Substitutions in a helical minibinder against a DUF6916 domain-containing protein

An arginine stands out in the binding site of this DUF6916 domain-containing protein, sharing a strand with a glutamate beside a surface made mostly of nonpolar residues and glutamines. All structures and outcomes here are computed, with each substitution's effect inferred from a predicted complex and nothing measured.

Target sequence: MDLLTLEHFAGCVDETFAADLDGMRVDFVLVEARALPGARADAPRAPFSLLFRNAAPILFPQQTFPMRHARVGEVGIFLVPIAQERAGFLYQAVFT

Starting binder sequence: ESELEEALEEFEELMERLEEEGDDEGVKIAEQIFYNFEIGDERSYRDALNILKFFLERFADDPEKTKILKKFRKAIKAALQ

Predicted structure:
Amino acid sequence: MDLLTLEHFAGCVDETFAADLDGMRVDFVLVEARALPGARADAPRAPFSLLFRNAAPILFPQQTFPMRHARVGEVGIFLVPIAQERAGFLYQAVFT
Amino acid sequence: ESELEEALEEFEELMERLEEEGDDEGVKIAEQIFYNFEIGDERSYRDALNILKFFLERFADDPEKTKILKKFRKAIKAALQ
């Protein structure tokens, strides 16, 4: 798989990425893809962050989620919980 | 030498300890907190604080690590003012 970039995700905002946790489907909606400052000429890609929402009332601990999306394909994304919402949680991924 | 600089040094020592303990996920979380702190704008400081809130729960039974994490949290909150 080629190196993932912000452009791979920017067109997927509001779309669902399905994670498979031991046969259980867990849906994460991509709610933001944001360019981060600090791009370095010698870095393999410009840094960016992703914000995902899961509506379940259960906090999933930080881990790499094996996700599937129709256009992005299969990808492991390390998510860290970043906020509790009234109905679920937000999770951040940072790509550098 | 500021309180933030001292808190950062202790946080970096914590990261080294997590690596030695083989806590690969803990290292990744700590690196993400540190990266948000390095960006240094208001939103990124808030993101670092939010991640720290959940990271503290990971070490609820480890008073030494909790002390270090709370000190870094305090320093970031002060810088955000």
């Amino acid at each position: 798989m080629d190196l993932l970039t912000l452009e791979h995700f920017a067109g997927c905002v509001d779309e669902t990425f399905a994670a498979d946790l031991d046969g259980m489907r867990v849906d994460f909606v991509l709610v933001e893809a944001r360019a981060l400052p600090g791009a370095r000429a010698d870095a393999p890609r410009a840094p960016f962050s992703l914000l995902f929402r899961n509506a379940a009332p259960i906090l999933f601990p930080q881990q790499t989620f094996p996700m599937r999306h129709a256009r992005v394909g299969e990808v492991g994304i390390f998510l860290v919980p970043i906020a509790q919402e009234r109905a679920g949680f937000l999770y951040q991924a940072v790509f550098t | 030498e500021s309180e933030l600089e001292e808190a950062l040094e202790e946080f970096e020592e914590l990261m080294e300890r997590l690596e030695e303990e083989g806590d690969d996920e803990g290292v990744k979380i700590a690196e993400q907190i540190f990266y948000n702190f390095e960006i240094g704008d208001e939103r990124s400081y808030r993101d670092a604080l939010n991640i720290l809130k959940f990271f503290l729960e990971r070490f609820a039974d480890d008073p030494e690590k909790t002390k270090i994490l709370k000190k870094f949290r305090k320093a970031i909150k002060a810088a955000l003012q």

The 81-residue binder meets the target with its second and third helices. Each mutant is built on, and compared with, the best design so far, called the incumbent. All substitutions are in the binder.

(1) Under p.Glu25Trp, p.Asn36Tyr and p.Phe54Met, interaction with the target is predicted to be disfavoured. No reliable complex emerges. In helix 2, Glu25 only grazes the target and Asn36 hydrogen-bonds to target Gln92; in helix 3, Phe54 rests on target Leu59, Pro81, Ile82 and Ala83. Added bulk or the lost ring could be responsible.

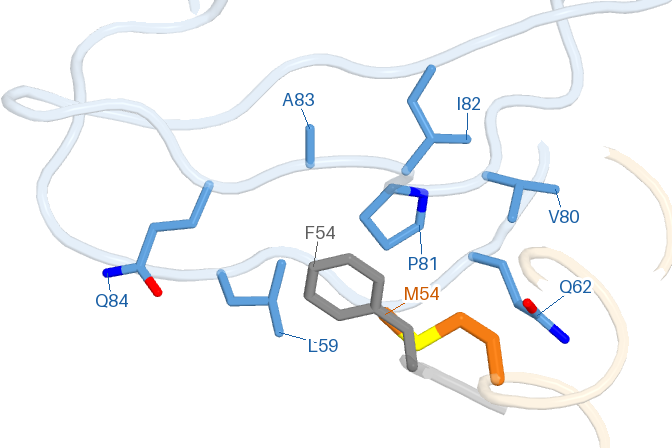
Close-up of p.Phe54Met near target Leu59, Pro81, Ile82 and Ala83, with the old side chain gray, the new one orange and target residues blue. Only one of the repeated predictions is pictured each time, with dashes for its possible hydrogen bonds; the discussion ignores those that don't recur across predictions.

(2) The mutant carrying p.Lys28Arg, p.Gln32Glu and p.Phe54Met is predicted to associate less readily than the incumbent. Its placement is uncertain. In helix 2, Lys28 lies against target Phe78, while Gln32 covers target Val80 and Val94 and hydrogen-bonds to Gln92. Glutamate would bring charge to a nonpolar patch, but the other substitutions confound that explanation.

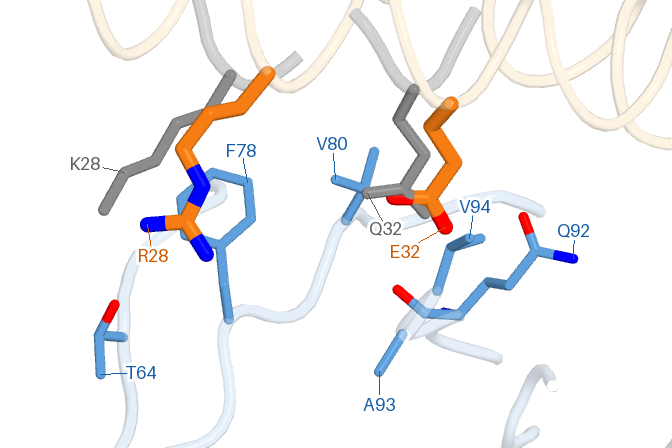
Close-up of p.Gln32Glu and p.Lys28Arg near target Phe78, Val80, Gln92 and Val94.

(3) Looking at p.Asp47Gln, the predicted binding verdict is unfavourable. Asp47, in helix 3, forms a salt bridge with target Arg34, hydrogen-bonds to Gln92 and touches Ile82. Glutamine is longer and neutral, and the model cannot settle on a complex, plausibly because the charge pairing is gone.

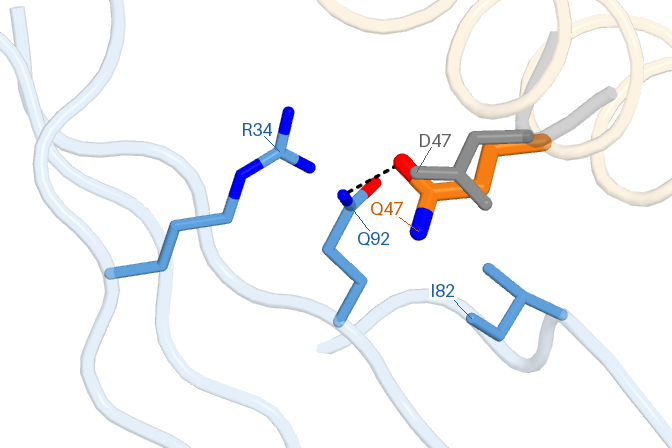
Close-up of p.Asp47Gln near target Arg34, Ile82 and Gln92.

(4) Under p.Asn36His, the modelled interaction is strongly favoured. Histidine keeps the hydrogen bond to target Gln92. Binder Phe54 now also reaches target Phe89, while binder Gln32 loses target Val80 and its bond to the Gln92 backbone. The imidazole may seat the helices better, though these mixed changes do not explain so large a gain. This mutant becomes the incumbent.

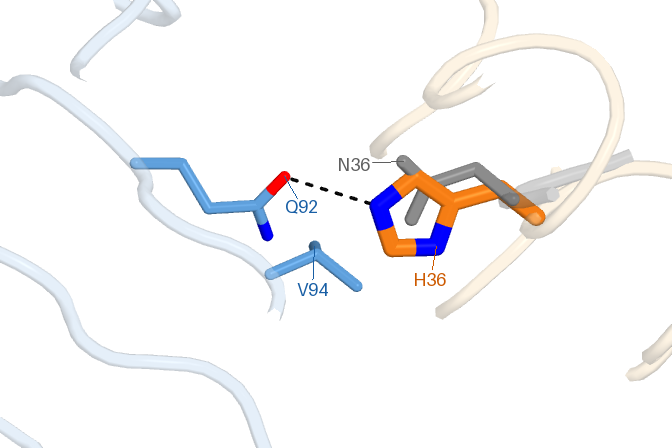
Close-up of p.Asn36His near target Gln92 and Val94.

(5) The p.Asp47Thr mutant is expected to associate far less readily than the incumbent. It has no dependable binding arrangement. Threonine is short and can hydrogen-bond, but like glutamine it cannot form a salt bridge with target Arg34, which suggests that polarity alone is insufficient here.

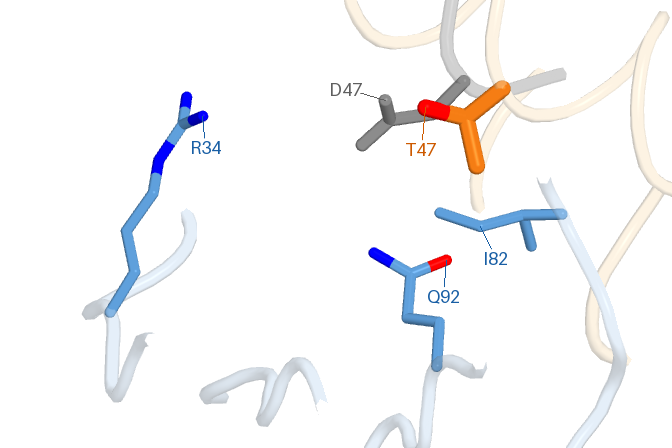
Close-up of p.Asp47Thr near target Arg34, Ile82 and Gln92.

(6) For p.Glu25His, p.Arg43Tyr and p.Phe54Met, the computed verdict on binding is strongly unfavourable. Arg43, in helix 3, pairs with target Glu32 and lies against Arg34 despite their like charges. Tyrosine cannot supply that salt bridge, but the ring at binder position 54 is also gone, and no credible complex remains to apportion the loss.

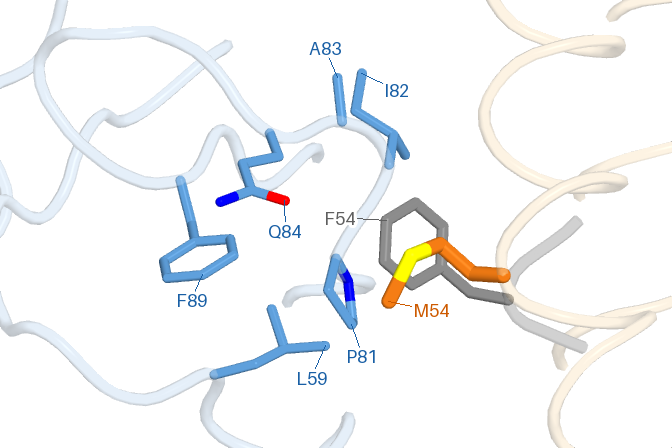
Close-up of p.Phe54Met near target Leu59, Pro81, Ile82 and Phe89.

(7) Under p.Glu25Asn, p.Asp47Asn and p.Phe54Leu, interaction is predicted to be heavily disfavoured. The binder is not reliably placed. Asparagine preserves the shape of Asp47 without its charge, and leucine shrinks the Phe54 side chain. Either could suffice, so little is learned about peripheral position 25.

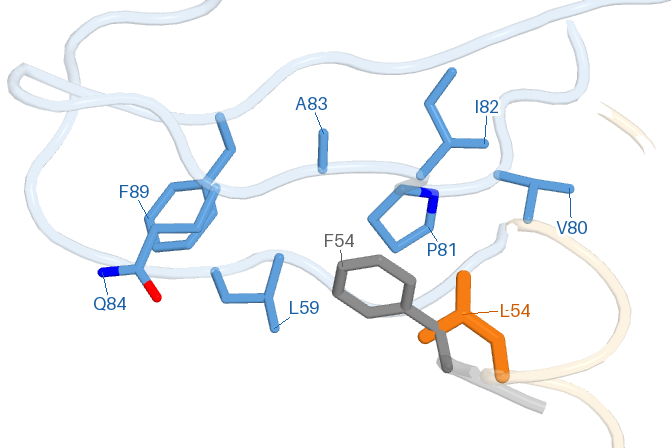
Close-up of p.Phe54Leu near target Leu59, Pro81, Ile82 and Phe89.

(8) With p.Arg43Ala and p.Arg58Ala, the binder is modelled as associating much less readily. No convincing complex forms. Arg58, in helix 3, only brushes target Gln62, so losing the bridge from Arg43 to target Glu32 is the likelier cause, although neither substitution is isolated.

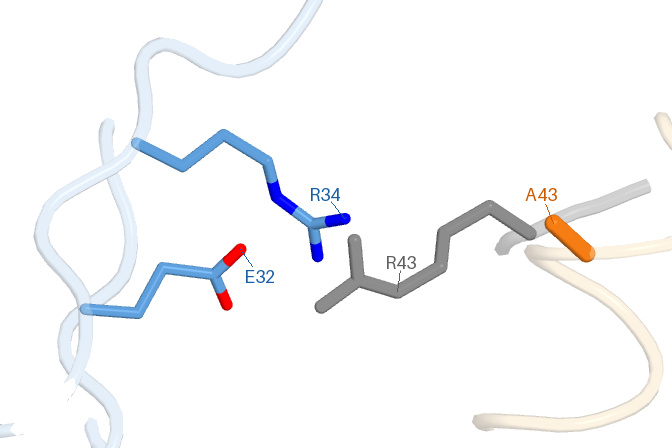
Close-up of p.Arg43Ala near target Glu32 and Arg34.

(9) Looking at p.Phe54Leu alone, the predicted verdict is strongly unfavourable. The incumbent's ring spans target Leu59, Pro81, Ile82, Ala83 and Phe89, whereas the mutant finds no trustworthy position. Leucine is also hydrophobic, so the patch probably requires the size or flat face of the ring.

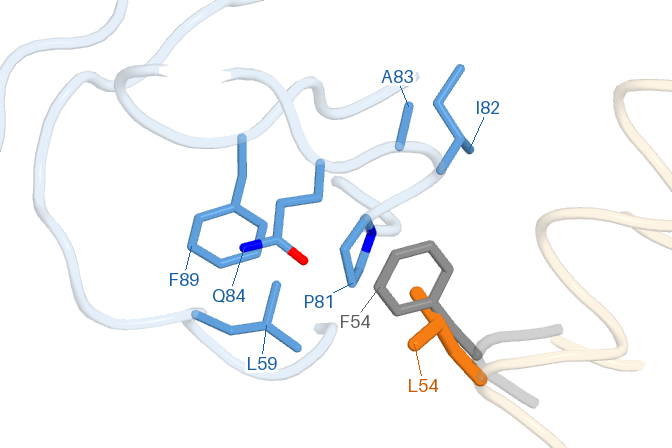
Close-up of p.Phe54Leu near target Leu59, Pro81, Ile82, Ala83 and Phe89.

(10) Under p.Ile39Leu and p.Arg58Ala, the computed interaction is disfavoured. Ile39, in helix 2, touches both Leu36 and Pro37 in a target loop; leucine keeps only Pro37, and binder Tyr35 also slips off Leu36. Ala58 makes no lasting contact. The altered branching at position 39 may loosen the fit against the loop, though alanine could contribute.

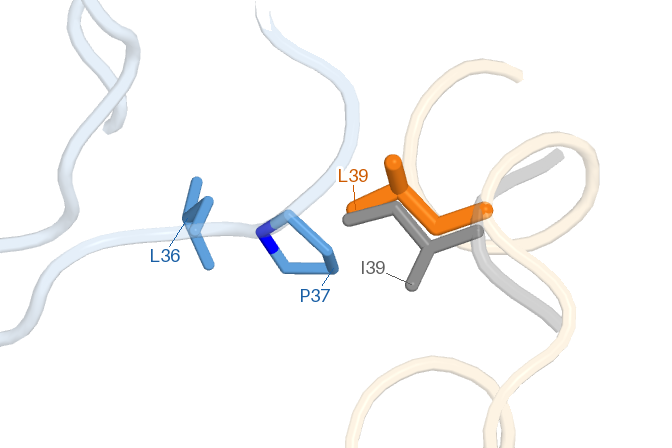
Close-up of p.Ile39Leu near target Leu36 and Pro37.

(11) The mutant combining p.Arg43Gln, p.Asp47Asn and p.Asn50Arg is predicted to associate far less readily. Its binding arrangement is unresolved. The partners of target Glu32 and Arg34 are both neutralized, and a long cation replaces Asn50, which lies on target Ile82 from helix 3. The result fits a need for the salt bridges without separating the causes.

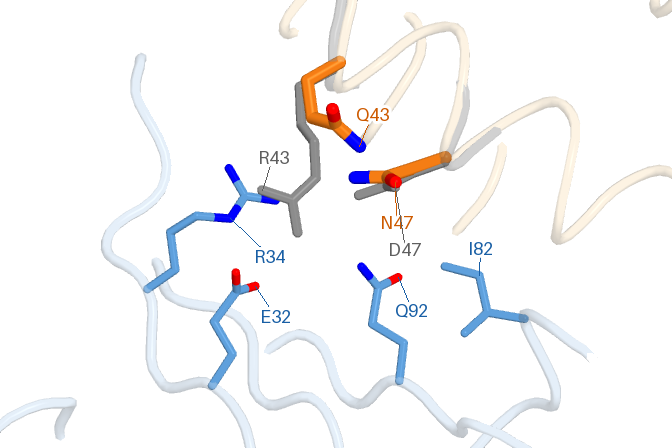
Close-up of p.Asp47Asn and p.Arg43Gln, laid onto the earlier design's pose, near target Glu32, Arg34, Ile82 and Gln92.

(12) For p.Phe54Met alone, the modelled binding verdict is strongly unfavourable. Flexible methionine, like leucine, yields no reliable complex, presumably because it cannot reproduce the ring's broad contact around target Pro81 and Phe89. This substitution could by itself account for the decline of mutants 1, 2 and 6, leaving their other substitutions unjudged.

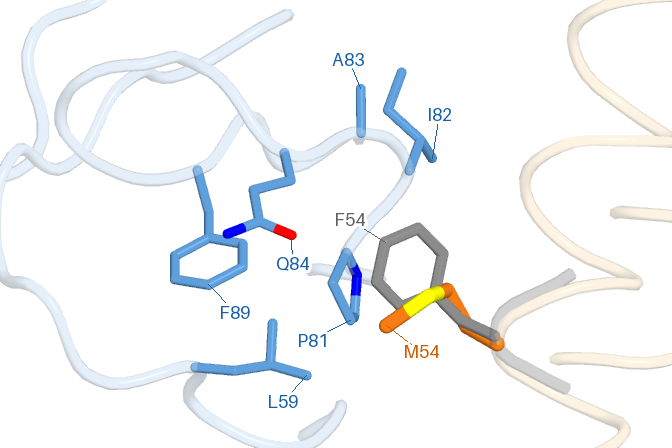
Close-up of p.Phe54Met near target Leu59, Pro81, Ile82, Ala83 and Phe89.

(13) Under p.Arg58Phe, interaction is predicted to be essentially unaffected. Phenylalanine, like arginine, only skims target Gln62. This rim position apparently offers a ring little to cover and has no particular need for positive charge. The incumbent keeps Arg58.

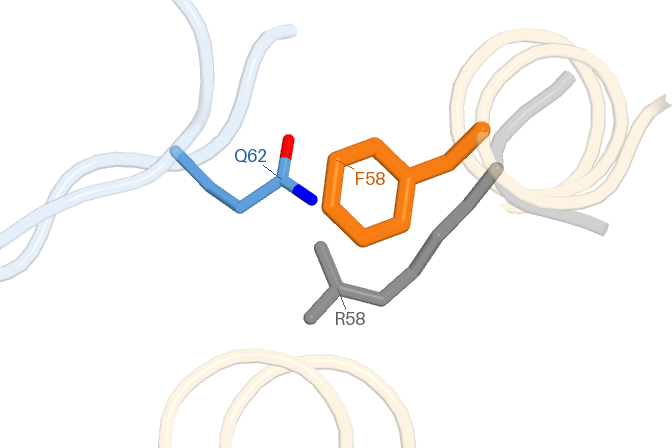
Close-up of p.Arg58Phe near target Gln62.

(14) The mutant carrying p.Gln32Ile and p.Tyr35Phe is expected to associate more readily than the incumbent. Ile32 gives up the hydrogen bond to target Gln92, keeps Val94 and gains Phe78. One turn along helix 2, Phe35 retains target Leu36, Val94 and Thr96 and adds Pro47. Less polar side chains seem to suit this hydrophobic surface, although the credit cannot be divided. Both substitutions are carried forward.

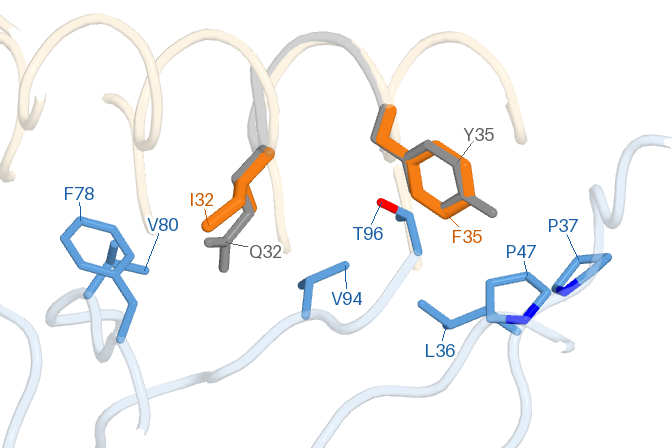
Close-up of p.Tyr35Phe and p.Gln32Ile near target Leu36, Pro47, Phe78, Val94 and Thr96.

(15) Looking at p.Glu13Lys, the predicted verdict is neutral. Position 13 lies in helix 1, where neither side chain makes sustained contact with the target, so the charge reversal is probably too remote to matter. It is not retained.

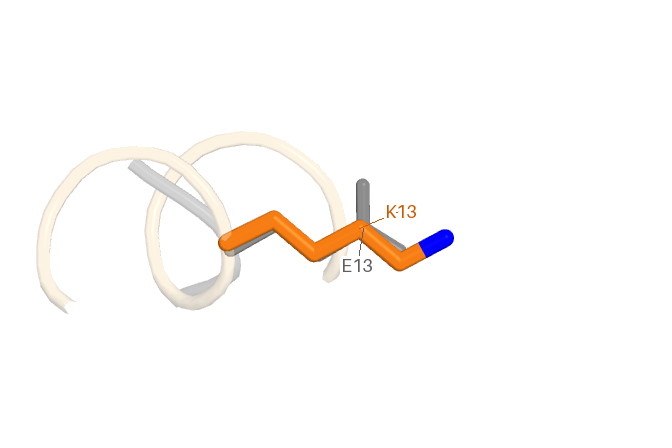
Close-up of p.Glu13Lys, with no target residue near enough to be drawn.

(16) Under p.Asp47Thr, p.Phe54Val and p.Arg58His, the modelled interaction is strongly disfavoured. The binder shifts. Thr47 loses target Arg34 and Gln92 and scarcely reaches Ile82, Val54 leaves the hydrophobic patch to graze target Gln62, and His58 has no stable partner. Binder Glu31 gains target Thr96 and Ile32 trades target Phe78 for Val80, while Ile29 and Phe35 each shed a contact. The new fit apparently cannot compensate for the lost helix 3 anchors.

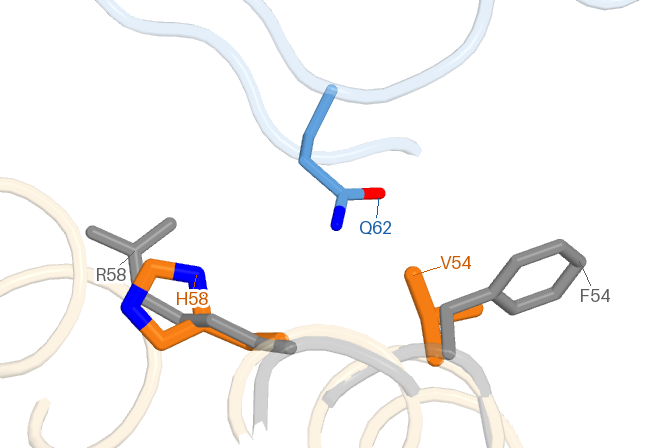
Close-up of p.Phe54Val and p.Arg58His near target Gln62, with the old binder laid onto the new pose.

(17) With p.Asn50Met and p.Arg58Glu, the binder is predicted to associate about as readily as the incumbent. Met50 lies on target Ile82 as asparagine does. Glu58 hydrogen-bonds to target Gln62, which binder Glu25 now also contacts. A bond at the rim may gain little over bonding to water. Neither substitution is kept.

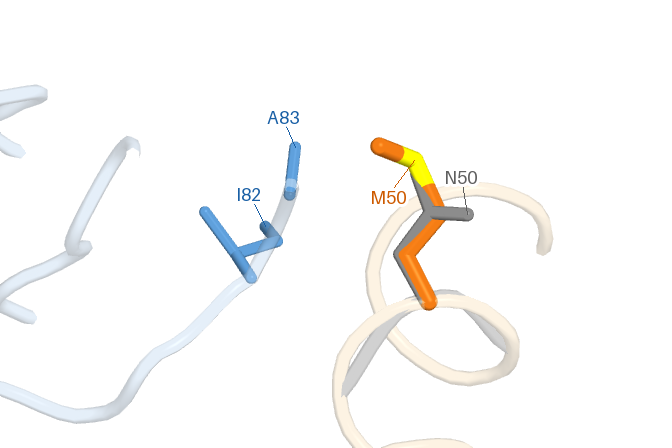
Close-up of p.Asn50Met near target Ile82 and Ala83.

(18) For p.Ile29Trp and p.Asp47Trp, the computed binding verdict is strongly unfavourable. No dependable complex is found. Ile29, in helix 2, sits against target Gln62 and Phe78, where an indole may be too large. Removing Asp47 is already damaging alone, however, so crowding at position 29 remains conjecture.

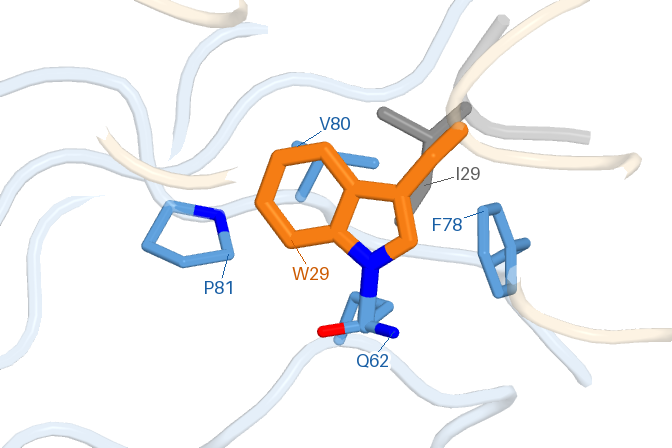
Close-up of p.Ile29Trp near target Gln62, Phe78, Val80 and Pro81.

(19) Under p.Glu25Asn, p.Ile29Ala and p.Asn50Gly, interaction is predicted to be favoured. Asn25 hydrogen-bonds to the backbone of target Gln62 and lies against Gln62 and Phe78, which glutamate only grazes. Ala29 keeps Gln62 but releases Phe78, and Gly50 hardly meets target Pro81 and Ile82. Binder Ile32 gains target Val80, while binder Phe55 and Arg58 settle against Gln62. Smaller side chains may allow a closer approach, though no substitution can be credited alone. All three are retained.

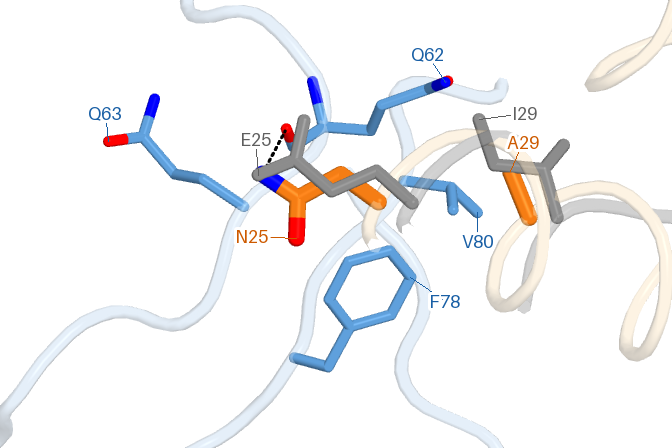
Close-up of p.Ile29Ala and p.Glu25Asn near target Gln62, Gln63, Phe78 and Val80.

Mutant 19 is the best design overall, with a confidently modelled interface and predicted binding far better than the starting binder's. It carries p.Glu25Asn, p.Ile29Ala, p.Gln32Ile, p.Tyr35Phe, p.Asn36His and p.Asn50Gly.

Final binder sequence: ESELEEALEEFEELMERLEEEGDDNGVKAAEIIFFHFEIGDERSYRDALGILKFFLERFADDPEKTKILKKFRKAIKAALQ

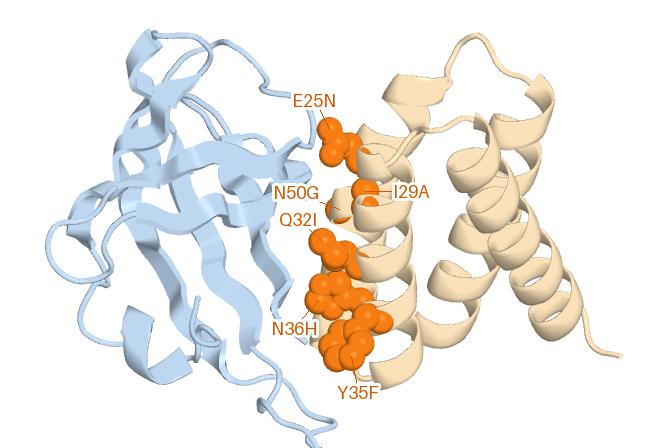
The whole final complex, with the target pale blue, the binder pale orange and side chains that differ from the start as orange spheres.

On helix 3, the predictions favour an aromatic ring, Phe54, over target Leu59, Pro81, Ile82, Ala83 and Phe89, and a short acid, Asp47, facing target Arg34 and Gln92. Single substitutions support both. Arg43 opposite target Glu32 also appears important, though it is changed only in combination, and the unvaried Ile51 covers target Val80 and Ile82.

On helix 2, they favour histidine at position 36 for target Gln92, and nonpolar Ile32, Phe35 and Ile39 along the surface running from target Phe78 and Val94 to Leu36 and Pro37. Asn25, bonding to the target Gln62 backbone, is favoured as a set with small residues at binder positions 29 and 50. Binder positions 13 and 58 appear tolerant. The predictions argue against neutralizing Asp47, replacing Phe54 with an aliphatic side chain and, less firmly, removing the Arg43 charge or loosening the packing against target Leu36.